# Mutating a nanobody against the LprI N-terminal domain-containing protein

The site on this target, a lysozyme inhibitor LprI N-terminal domain-containing protein from Methylobacteriaceae, mixes hydrophobic side chains with glutamates and arginines on a largely helical surface. A binder has to cover the nonpolar groups while leaving the charges either solvated or paired.

Target sequence: MRYRRSLAALLLALPSAAPAAEGTCARDLLVAQSSQRVAIDRLEALGDNEADRCRGWRQHVDTMRRAATVYGRCLTGQERAERLAQVQGSEREFGELLRTRCRGK

Starting nanobody: QVQLVESGGGSVQAGGSLRLSCAASGYTFSINAMGWFRQAPGKEREGVAALSGSSGSTYYADSVKGRFTVSLDNAKNTVYLQMNSLKPEDTALYYCAAGQFLSPRGPFLEYFFYWGQGTQVTVSA

The two are predicted to dock like this:
């Protein structure tokens, strides 16, 4: 659907888009998406050492949290909702894993 | 909240077939793998078969390759495990599970956060 604009009209038919006034969302989105992919590879590479697993799970939660910040700031509409649900769901699930398996370390 | 309910277990003679079903409700975007685990008495729970929602990739344990098939019916929100050429060694409690991702090395137990109650499969000689 084409959007009408009155002022900075030309800039682009900006959709009902998230503001991109701060930082570069194009770059930040690529980094967030790449980080999600790398995070899965890191989980797969974890061995059986419990301390290493707990560190890896904490790293995963941090990666998901950072991605959520980018998606919340840089995306809108359905895409934002879907991406946030994915990374925030993963953050909650691994957060619970940390709480149950890594308490008291 | 994801809920998983298995059905289709039962008793069968060796060489027979069974089809397990897992009806899922409350699915979320954080889930991207579904699969089947089993646990025989006195043994550790093991991955049997799984599939990735995003890639369609599948995994099968070596002991079941060629005999078992995992599939998804999106219209019914149901995952199936078709089990053919059953052997007494396949006797176990079978669980449906859902998780974050499916590694090429298999479904790692700790990354499946939602579980059904299990359905018994008994294969007599």
């Amino acid at each position: 659907m084409r959007y009408r604009r009155s002022l900075a009209a030309l800039l682009l038919a900006l959709p009902s888009a998230a503001p991109a006034a701060e930082g570069t969302c194009a770059r930040d989105l690529l980094v967030a998406q790449s980080s999600q992919r790398v995070a899965i590879d890191r989980l797969e590479a974890l061995g059986d050492n419990e301390a290493d697993r707990c560190r890896g799970w904490r790293q995963h939660v941090d990666t998901m949290r950072r991605a959520a910040t980018v998606y919340g700031r840089c995306l809108t509409g359905q895409e934002r909702a879907e991406r946030l649900a994915q990374v925030q769901g993963s953050e909650r699930e691994f957060g619970e894993l940390l709480r149950t398996r890594c308490r008291g370390k | 909240q994801v809920q998983l309910v298995e059905s289709g277990g039962g008793s069968v003679q060796a060489g027979g077939s069974l089809r397990l079903s897992c009806a899922a409700s409350g699915y979320t975007f954080s889930i991207n793998a579904m699969g089947w685990f089993r646990q025989a008495p006195g043994k550790e729970r093991e991955g049997v078969a799984a599939l990735s929602g995003s890639s369609g990739s599948t995994y099968y344990a070596d002991s079941v390759k060629g005999r078992f098939t995992v599939s998804l019916d999106n219209a019914k929100n149901t995952v199936y495990l078709q089990m053919n050429s059953l052997k007494p060694e396949d006797t176990a409690l079978y669980y449906c599970a859902a998780g974050q991702f499916l590694s090429p090395r298999g479904p790692f137990l700790e990354y499946f956060f939602y579980w059904g109650q299990g359905t018994q499969v008994t294969v007599s000689a």

All structures and outcomes here come from computation, not experiment. Numbering is sequential along each chain, not by an antibody scheme. Mutations are always in the nanobody, and each variant is compared with the incumbent, the best design so far.

## Phe108Tyr and Tyr111Phe

In CDR3, Phe108 has no steady contact, while Tyr111 packs against target Leu43, Trp57 and Phe94 and hydrogen-bonds to Trp57 and the Leu43 backbone. The pair is predicted to weaken binding greatly. No reliable pose emerges; losing the Tyr111 hydroxyl is a plausible cause.

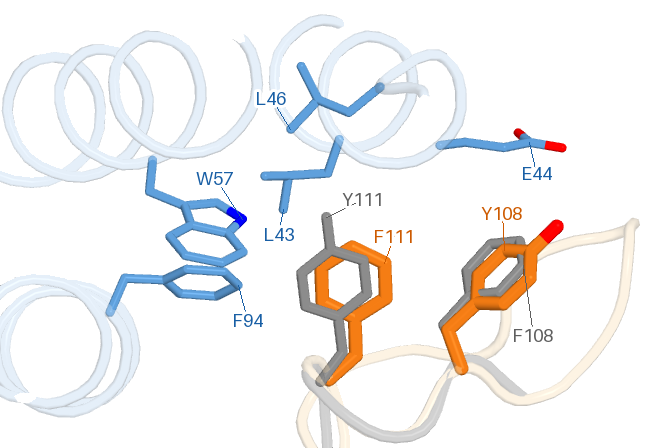
Tyr111Phe and Phe108Tyr overlaid on the incumbent's pose, with old side chains gray, new ones orange and target residues, including Leu43 and Trp57, blue. Each close-up shows one of several predicted models, with close polar atoms joined by dashes; the text goes by what most predictions agree on, which may be fewer bonds.

## Phe29Trp and Phe113His

Phe29, in CDR1, rests on target Glu82 and Ala85; Phe113, in CDR3, covers target Glu93, Phe94 and Leu97. The variant comes out far behind in the prediction. Its placement is uncertain, but polar histidine may suit that largely nonpolar patch poorly.

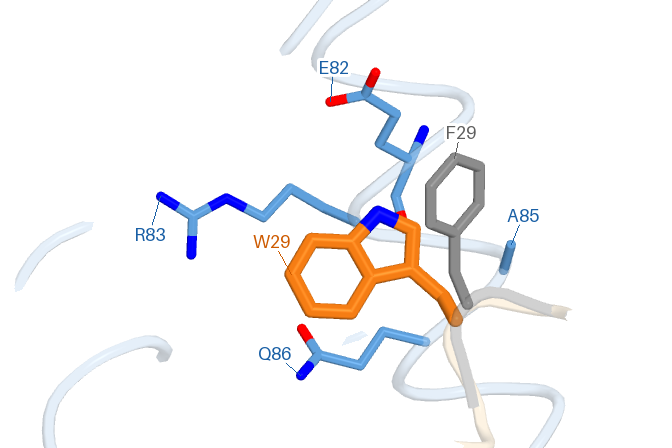
Phe29Trp overlaid on the incumbent's pose near target Glu82 and Ala85.

## Ser103Arg and Glu110Asp

In CDR3, Ser103 grazes target Glu44, and Glu110 forms a salt bridge with target Arg53. Predicted binding is essentially unchanged, so the incumbent stays. Arg103 only brushes target Leu46, while Asp110 meets target Leu97 and pairs with Arg101. Packing gained by binder Phe108 and Tyr111 may offset contacts lost by Phe101 and Arg105.

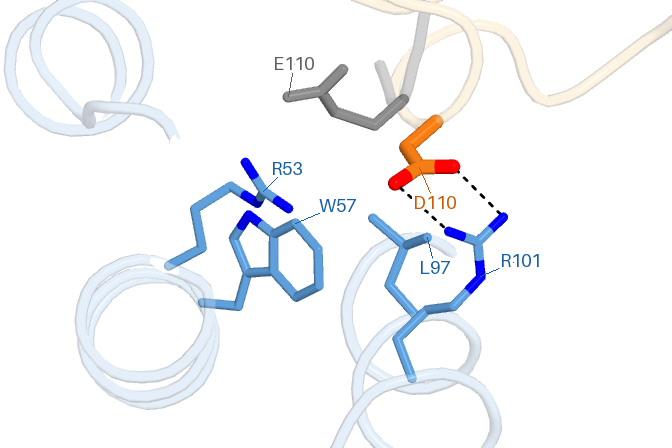
Glu110Asp among target Arg53, Trp57, Leu97 and Arg101.

## Phe29Lys and Ser30His

Phe29 touches target Glu82 and Ala85; its neighbor Ser30 lies against target Gly89 and hydrogen-bonds to Glu93. These mutations are expected to hurt badly. With no dependable pose, nothing shows that lysine finds a salt bridge, and histidine may be too bulky for the serine's place.

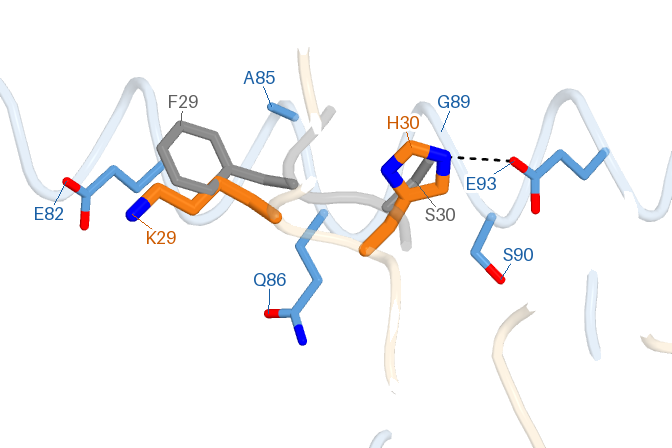
Phe29Lys and Ser30His near target Glu82, Gly89 and Glu93.

## Glu110Tyr and Tyr114Asn

Glu110 pairs with target Arg53, and CDR3's Tyr114 both packs against and hydrogen-bonds to target Glu93. Predicted binding weakens sharply. The pose is unresolved, perhaps because a charge pair and an aromatic contact go together.

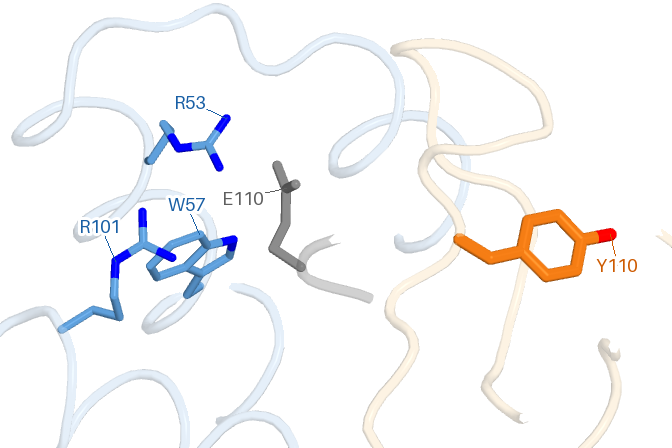
Glu110Tyr overlaid on the incumbent's pose beside target Arg53, Trp57 and Arg101.

## Phe29Asn and Phe113Asn

Phe29 covers target Glu82 and Ala85, and Phe113 covers target Glu93, Phe94 and Leu97. The prediction puts this variant far behind, without a settled pose. Small amides probably cannot replace the nonpolar surface of the rings.

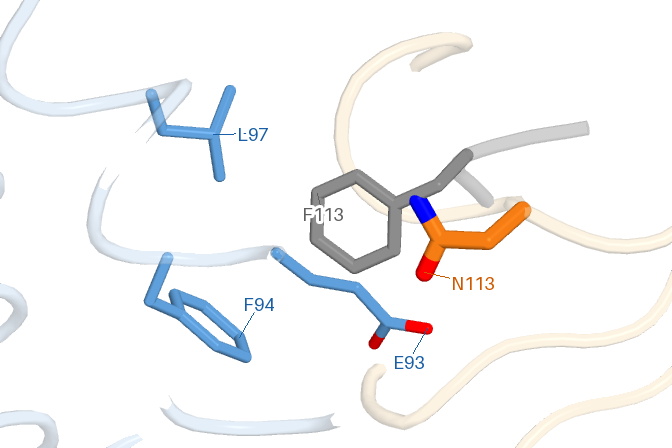
Phe113Asn beside target Glu93, Phe94 and Leu97.

## Phe108Tyr and Tyr111Asp

Phe108 lacks a steady partner, whereas Tyr111 sits among target Leu43, Trp57 and Phe94. Much weaker binding is predicted, with no trustworthy pose. A carboxylate in those hydrophobic surroundings would likely pay heavily for shedding water.

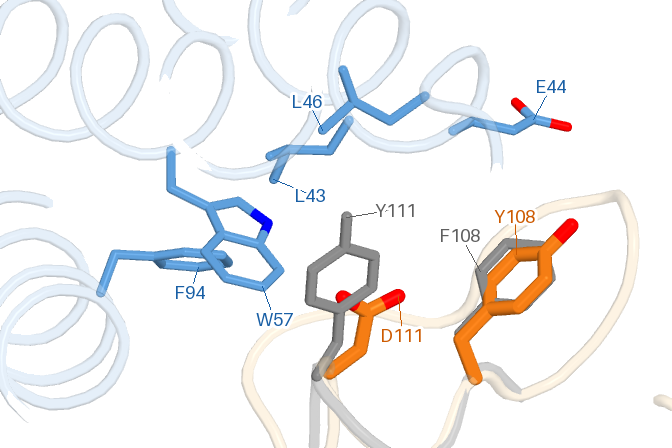
Tyr111Asp and Phe108Tyr overlaid on the incumbent's pose near target Leu43, Trp57 and Phe94.

## Phe29Ile and Tyr111Phe

Phe29 contacts target Glu82 and Ala85; Tyr111 hydrogen-bonds to target Trp57 and the Leu43 backbone. This pair falls far behind in the prediction and cannot be placed reliably. Both variants with Tyr111Phe fare poorly, suggesting that the hydroxyl matters, though neither isolates it.

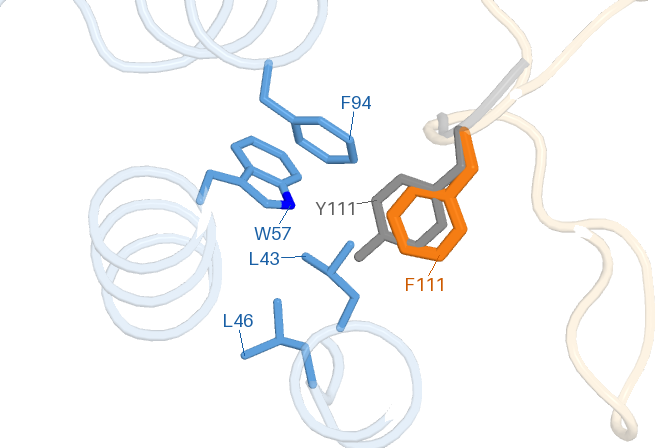
Tyr111Phe overlaid on the incumbent's pose beside target Leu43, Trp57 and Phe94.

## Pro104Asp and Phe113Ile

Pro104, in CDR3, skims target Glu44, while Phe113 lies across target Glu93, Phe94 and Leu97. The mutations are expected to hurt greatly, and the pose is uncertain. Aspartate may repel Glu44, or branched isoleucine may fit worse than a flat ring.

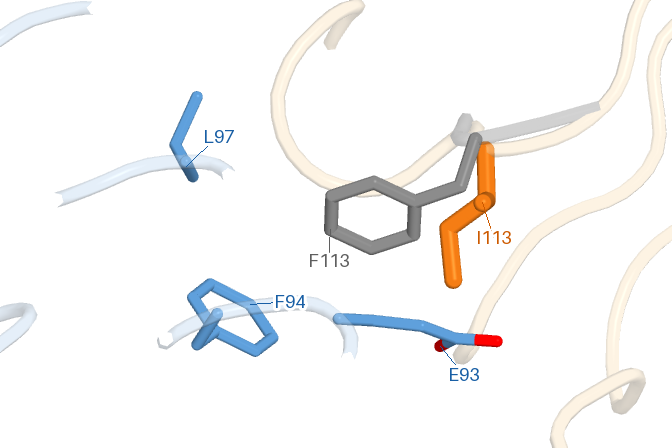
Phe113Ile overlaid on the incumbent's pose near target Glu93, Phe94 and Leu97.

## Phe29Tyr and Tyr114Lys

Phe29 leans on target Glu82 and Ala85, and Tyr114 hydrogen-bonds to target Glu93. In the prediction, the variant lands far behind, with no firm placement. Lysine could in principle pair with Glu93, but may not replace the ring's packing.

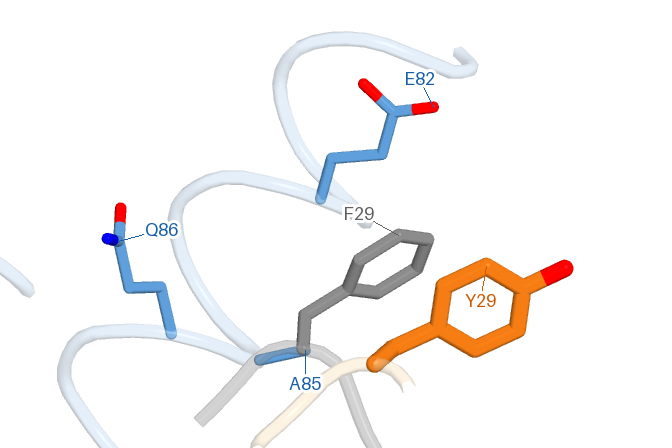
Phe29Tyr overlaid on the incumbent's pose beside target Glu82, Ala85 and Gln86.

## Arg105Trp and Glu110Leu

Arg105, in CDR3, hydrogen-bonds to the backbone of target Glu44, and Glu110 pairs with target Arg53. Replacing both is predicted to weaken binding severely. No convincing pose results, possibly because hydrophobic side chains cannot preserve these polar links.

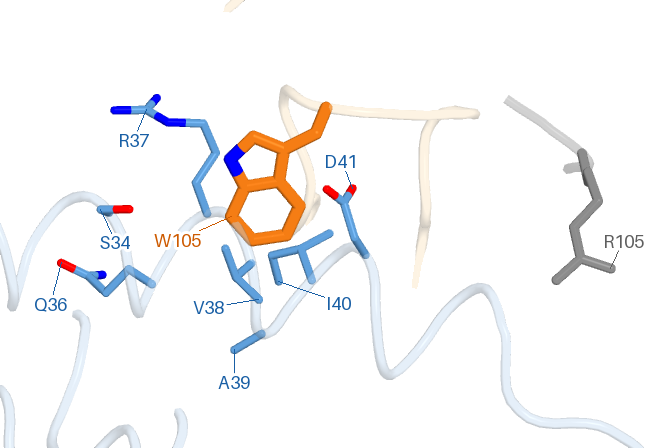
Arg105Trp overlaid on the incumbent's pose near target Arg37, Ile40 and Asp41.

## Phe29Ile and Arg105Pro

Phe29 meets target Glu82 and Ala85, while Arg105 bonds to the target's Glu44 backbone. The variant comes out behind in the prediction, its pose in doubt. Proline restricts the backbone and lacks an amide hydrogen, which may disturb CDR3.

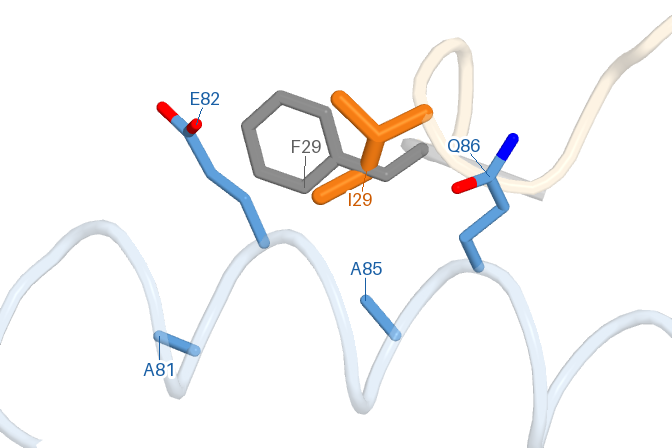
Phe29Ile near target Glu82, Ala85 and Gln86.

## Gln100Phe and Glu110Asp

Gln100, in CDR3, hydrogen-bonds to target Ser90 and Glu93 and packs against Ser90 and Phe94. Glu110 pairs with target Arg53. The mutations are predicted to strengthen binding, and both enter the new incumbent.

Phe100 reaches target Ile40, Leu43, His60, Ser90 and Phe94, while binder Phe101 loses contact with Ile40. Asp110 touches target Trp57 and Leu97 and bridges to Arg101. Since Glu110Asp appeared earlier in a neutral pair, the new ring's hydrophobic burial is a plausible explanation, though it is not tested alone.

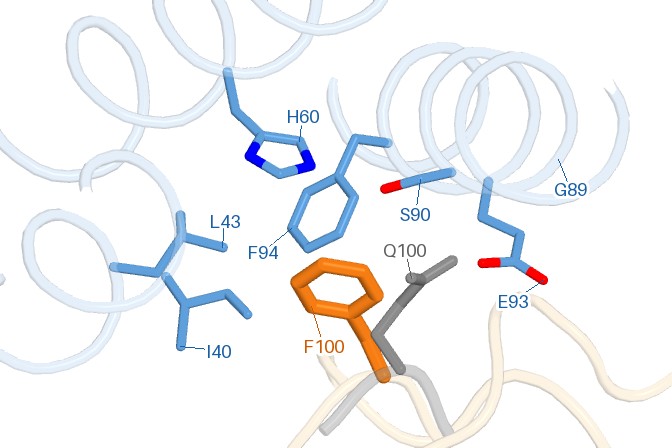
Gln100Phe among target Ile40, Leu43, His60, Ser90 and Phe94.

## Pro104Asn and Tyr111Ile

Pro104 now rests on target Glu44. Tyr111 contacts target Trp57, Phe94 and Leu97, keeping its hydrogen bond to Trp57. The pair is expected to hurt severely and yields no reliable pose. Isoleucine offers neither ring nor hydroxyl, and removing proline may loosen the loop.

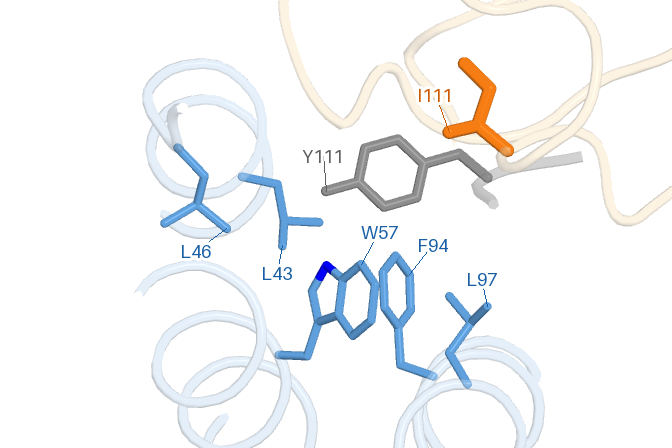
Tyr111Ile beside target Trp57, Phe94 and Leu97.

## Phe101Tyr and Ser103Phe

In CDR3, Phe101 lies against target Leu43 and Glu44, and Ser103 has no steady contact. This variant comes out far ahead in the prediction and becomes the incumbent.

Tyr101 packs against target Ile40, Leu43, His60 and Phe94 and hydrogen-bonds to His60 and Ser90. Phe103 covers target Ile40, Leu43 and Glu44. Binder Phe100 trades Ile40 for target Gly89 and Glu93, Arg105 gains a backbone hydrogen bond to target Glu44, and Ser30 loses its bond to target Glu93. The three rings together probably cover the hydrophobic patch more fully.

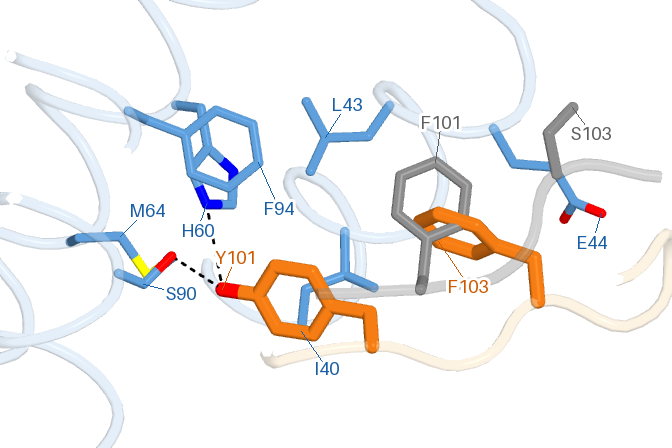
Phe101Tyr and Ser103Phe among target Ile40, Leu43, Glu44, His60 and Ser90.

## Pro104Leu and Asp110Ser

Pro104 lightly touches target Glu44, while Asp110 now bridges both target Arg53 and Arg101. Binding is predicted to weaken greatly. The nanobody adopts a different pose, with Leu104 only grazing Glu44 and Ser110 only grazing Arg101. The lost salt bridges, a more flexible loop, or both could be responsible.

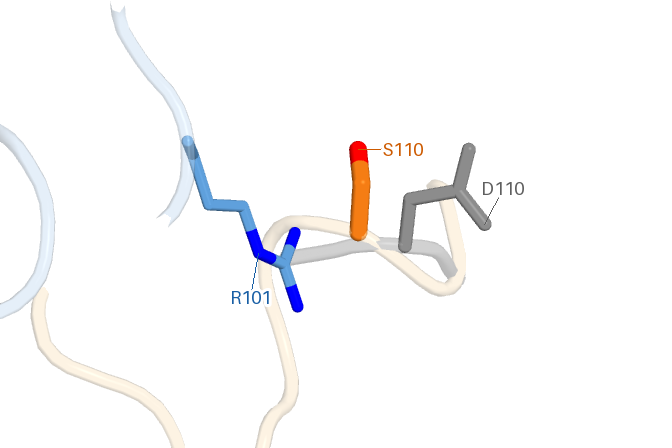
Asp110Ser near target Arg101, with the incumbent laid onto the new pose.

## Phe29Ile and Tyr101Phe

Phe29 rests on target Glu82. Tyr101 packs into the hydrophobic patch and hydrogen-bonds to target His60 and Ser90. The pair is expected to help, and both mutations are kept.

Ile29 makes no steady contact, but binder Ile31 now touches target Glu82 and bonds through its backbone to Gln86. The restored Phe101 packs against target Ile40, Leu43 and Phe94, and Asp110 loses its bridge to target Arg53. The Tyr101 hydrogen bonds thus appear dispensable here. CDR1 may settle more favorably, although Phe29Ile also appeared in two losing pairs and cannot take the credit alone.

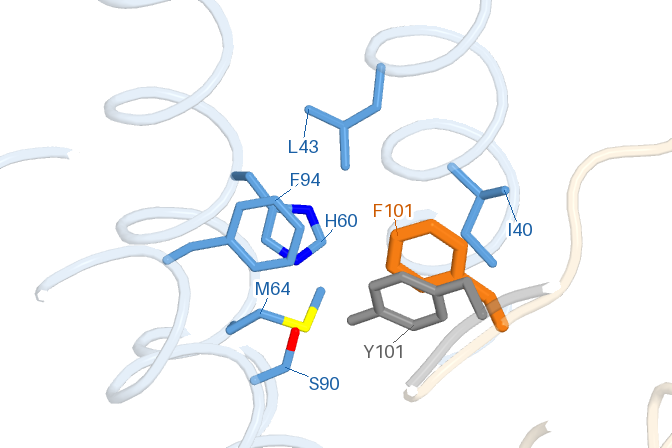
Tyr101Phe among target Ile40, Leu43, His60, Ser90 and Phe94.

## The design with Phe29Ile, Gln100Phe, Ser103Phe and Glu110Asp

This incumbent is the best design overall, far ahead of the start in the prediction and with a confidently modelled interface.

Final sequence: QVQLVESGGGSVQAGGSLRLSCAASGYTISINAMGWFRQAPGKEREGVAALSGSSGSTYYADSVKGRFTVSLDNAKNTVYLQMNSLKPEDTALYYCAAGFFLFPRGPFLDYFFYWGQGTQVTVSA

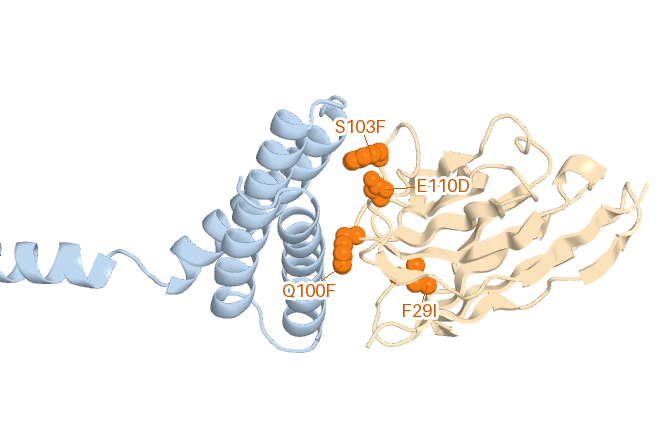
The whole complex, with the target pale blue, the nanobody pale orange and side chains that differ from the start as orange spheres.

## What this target wants from a binder

The predictions favor an aromatic CDR3. Phenylalanines at binder positions 101 and 103 cover target Ile40 and Leu43, and another at 100 lies along the target helix from Gln86 to Glu93. Binder Tyr111 and Phe113 share target Phe94 and Leu97.

Around these rings, they favor specific polar partners: Tyr111 for target Trp57, Tyr114 for target Glu93, Arg105 for target Glu44, and an acidic residue at 110 for target Arg101 or Arg53. Position 29 needs no ring in the final design, where Ile31 supplies the CDR1 contact.

Because mutations came in pairs, the warnings are inferences. The predictions disfavor replacing Tyr111, even with phenylalanine, giving up Phe113 or Tyr114, removing the charge at 110, and substituting Pro104 or Arg105.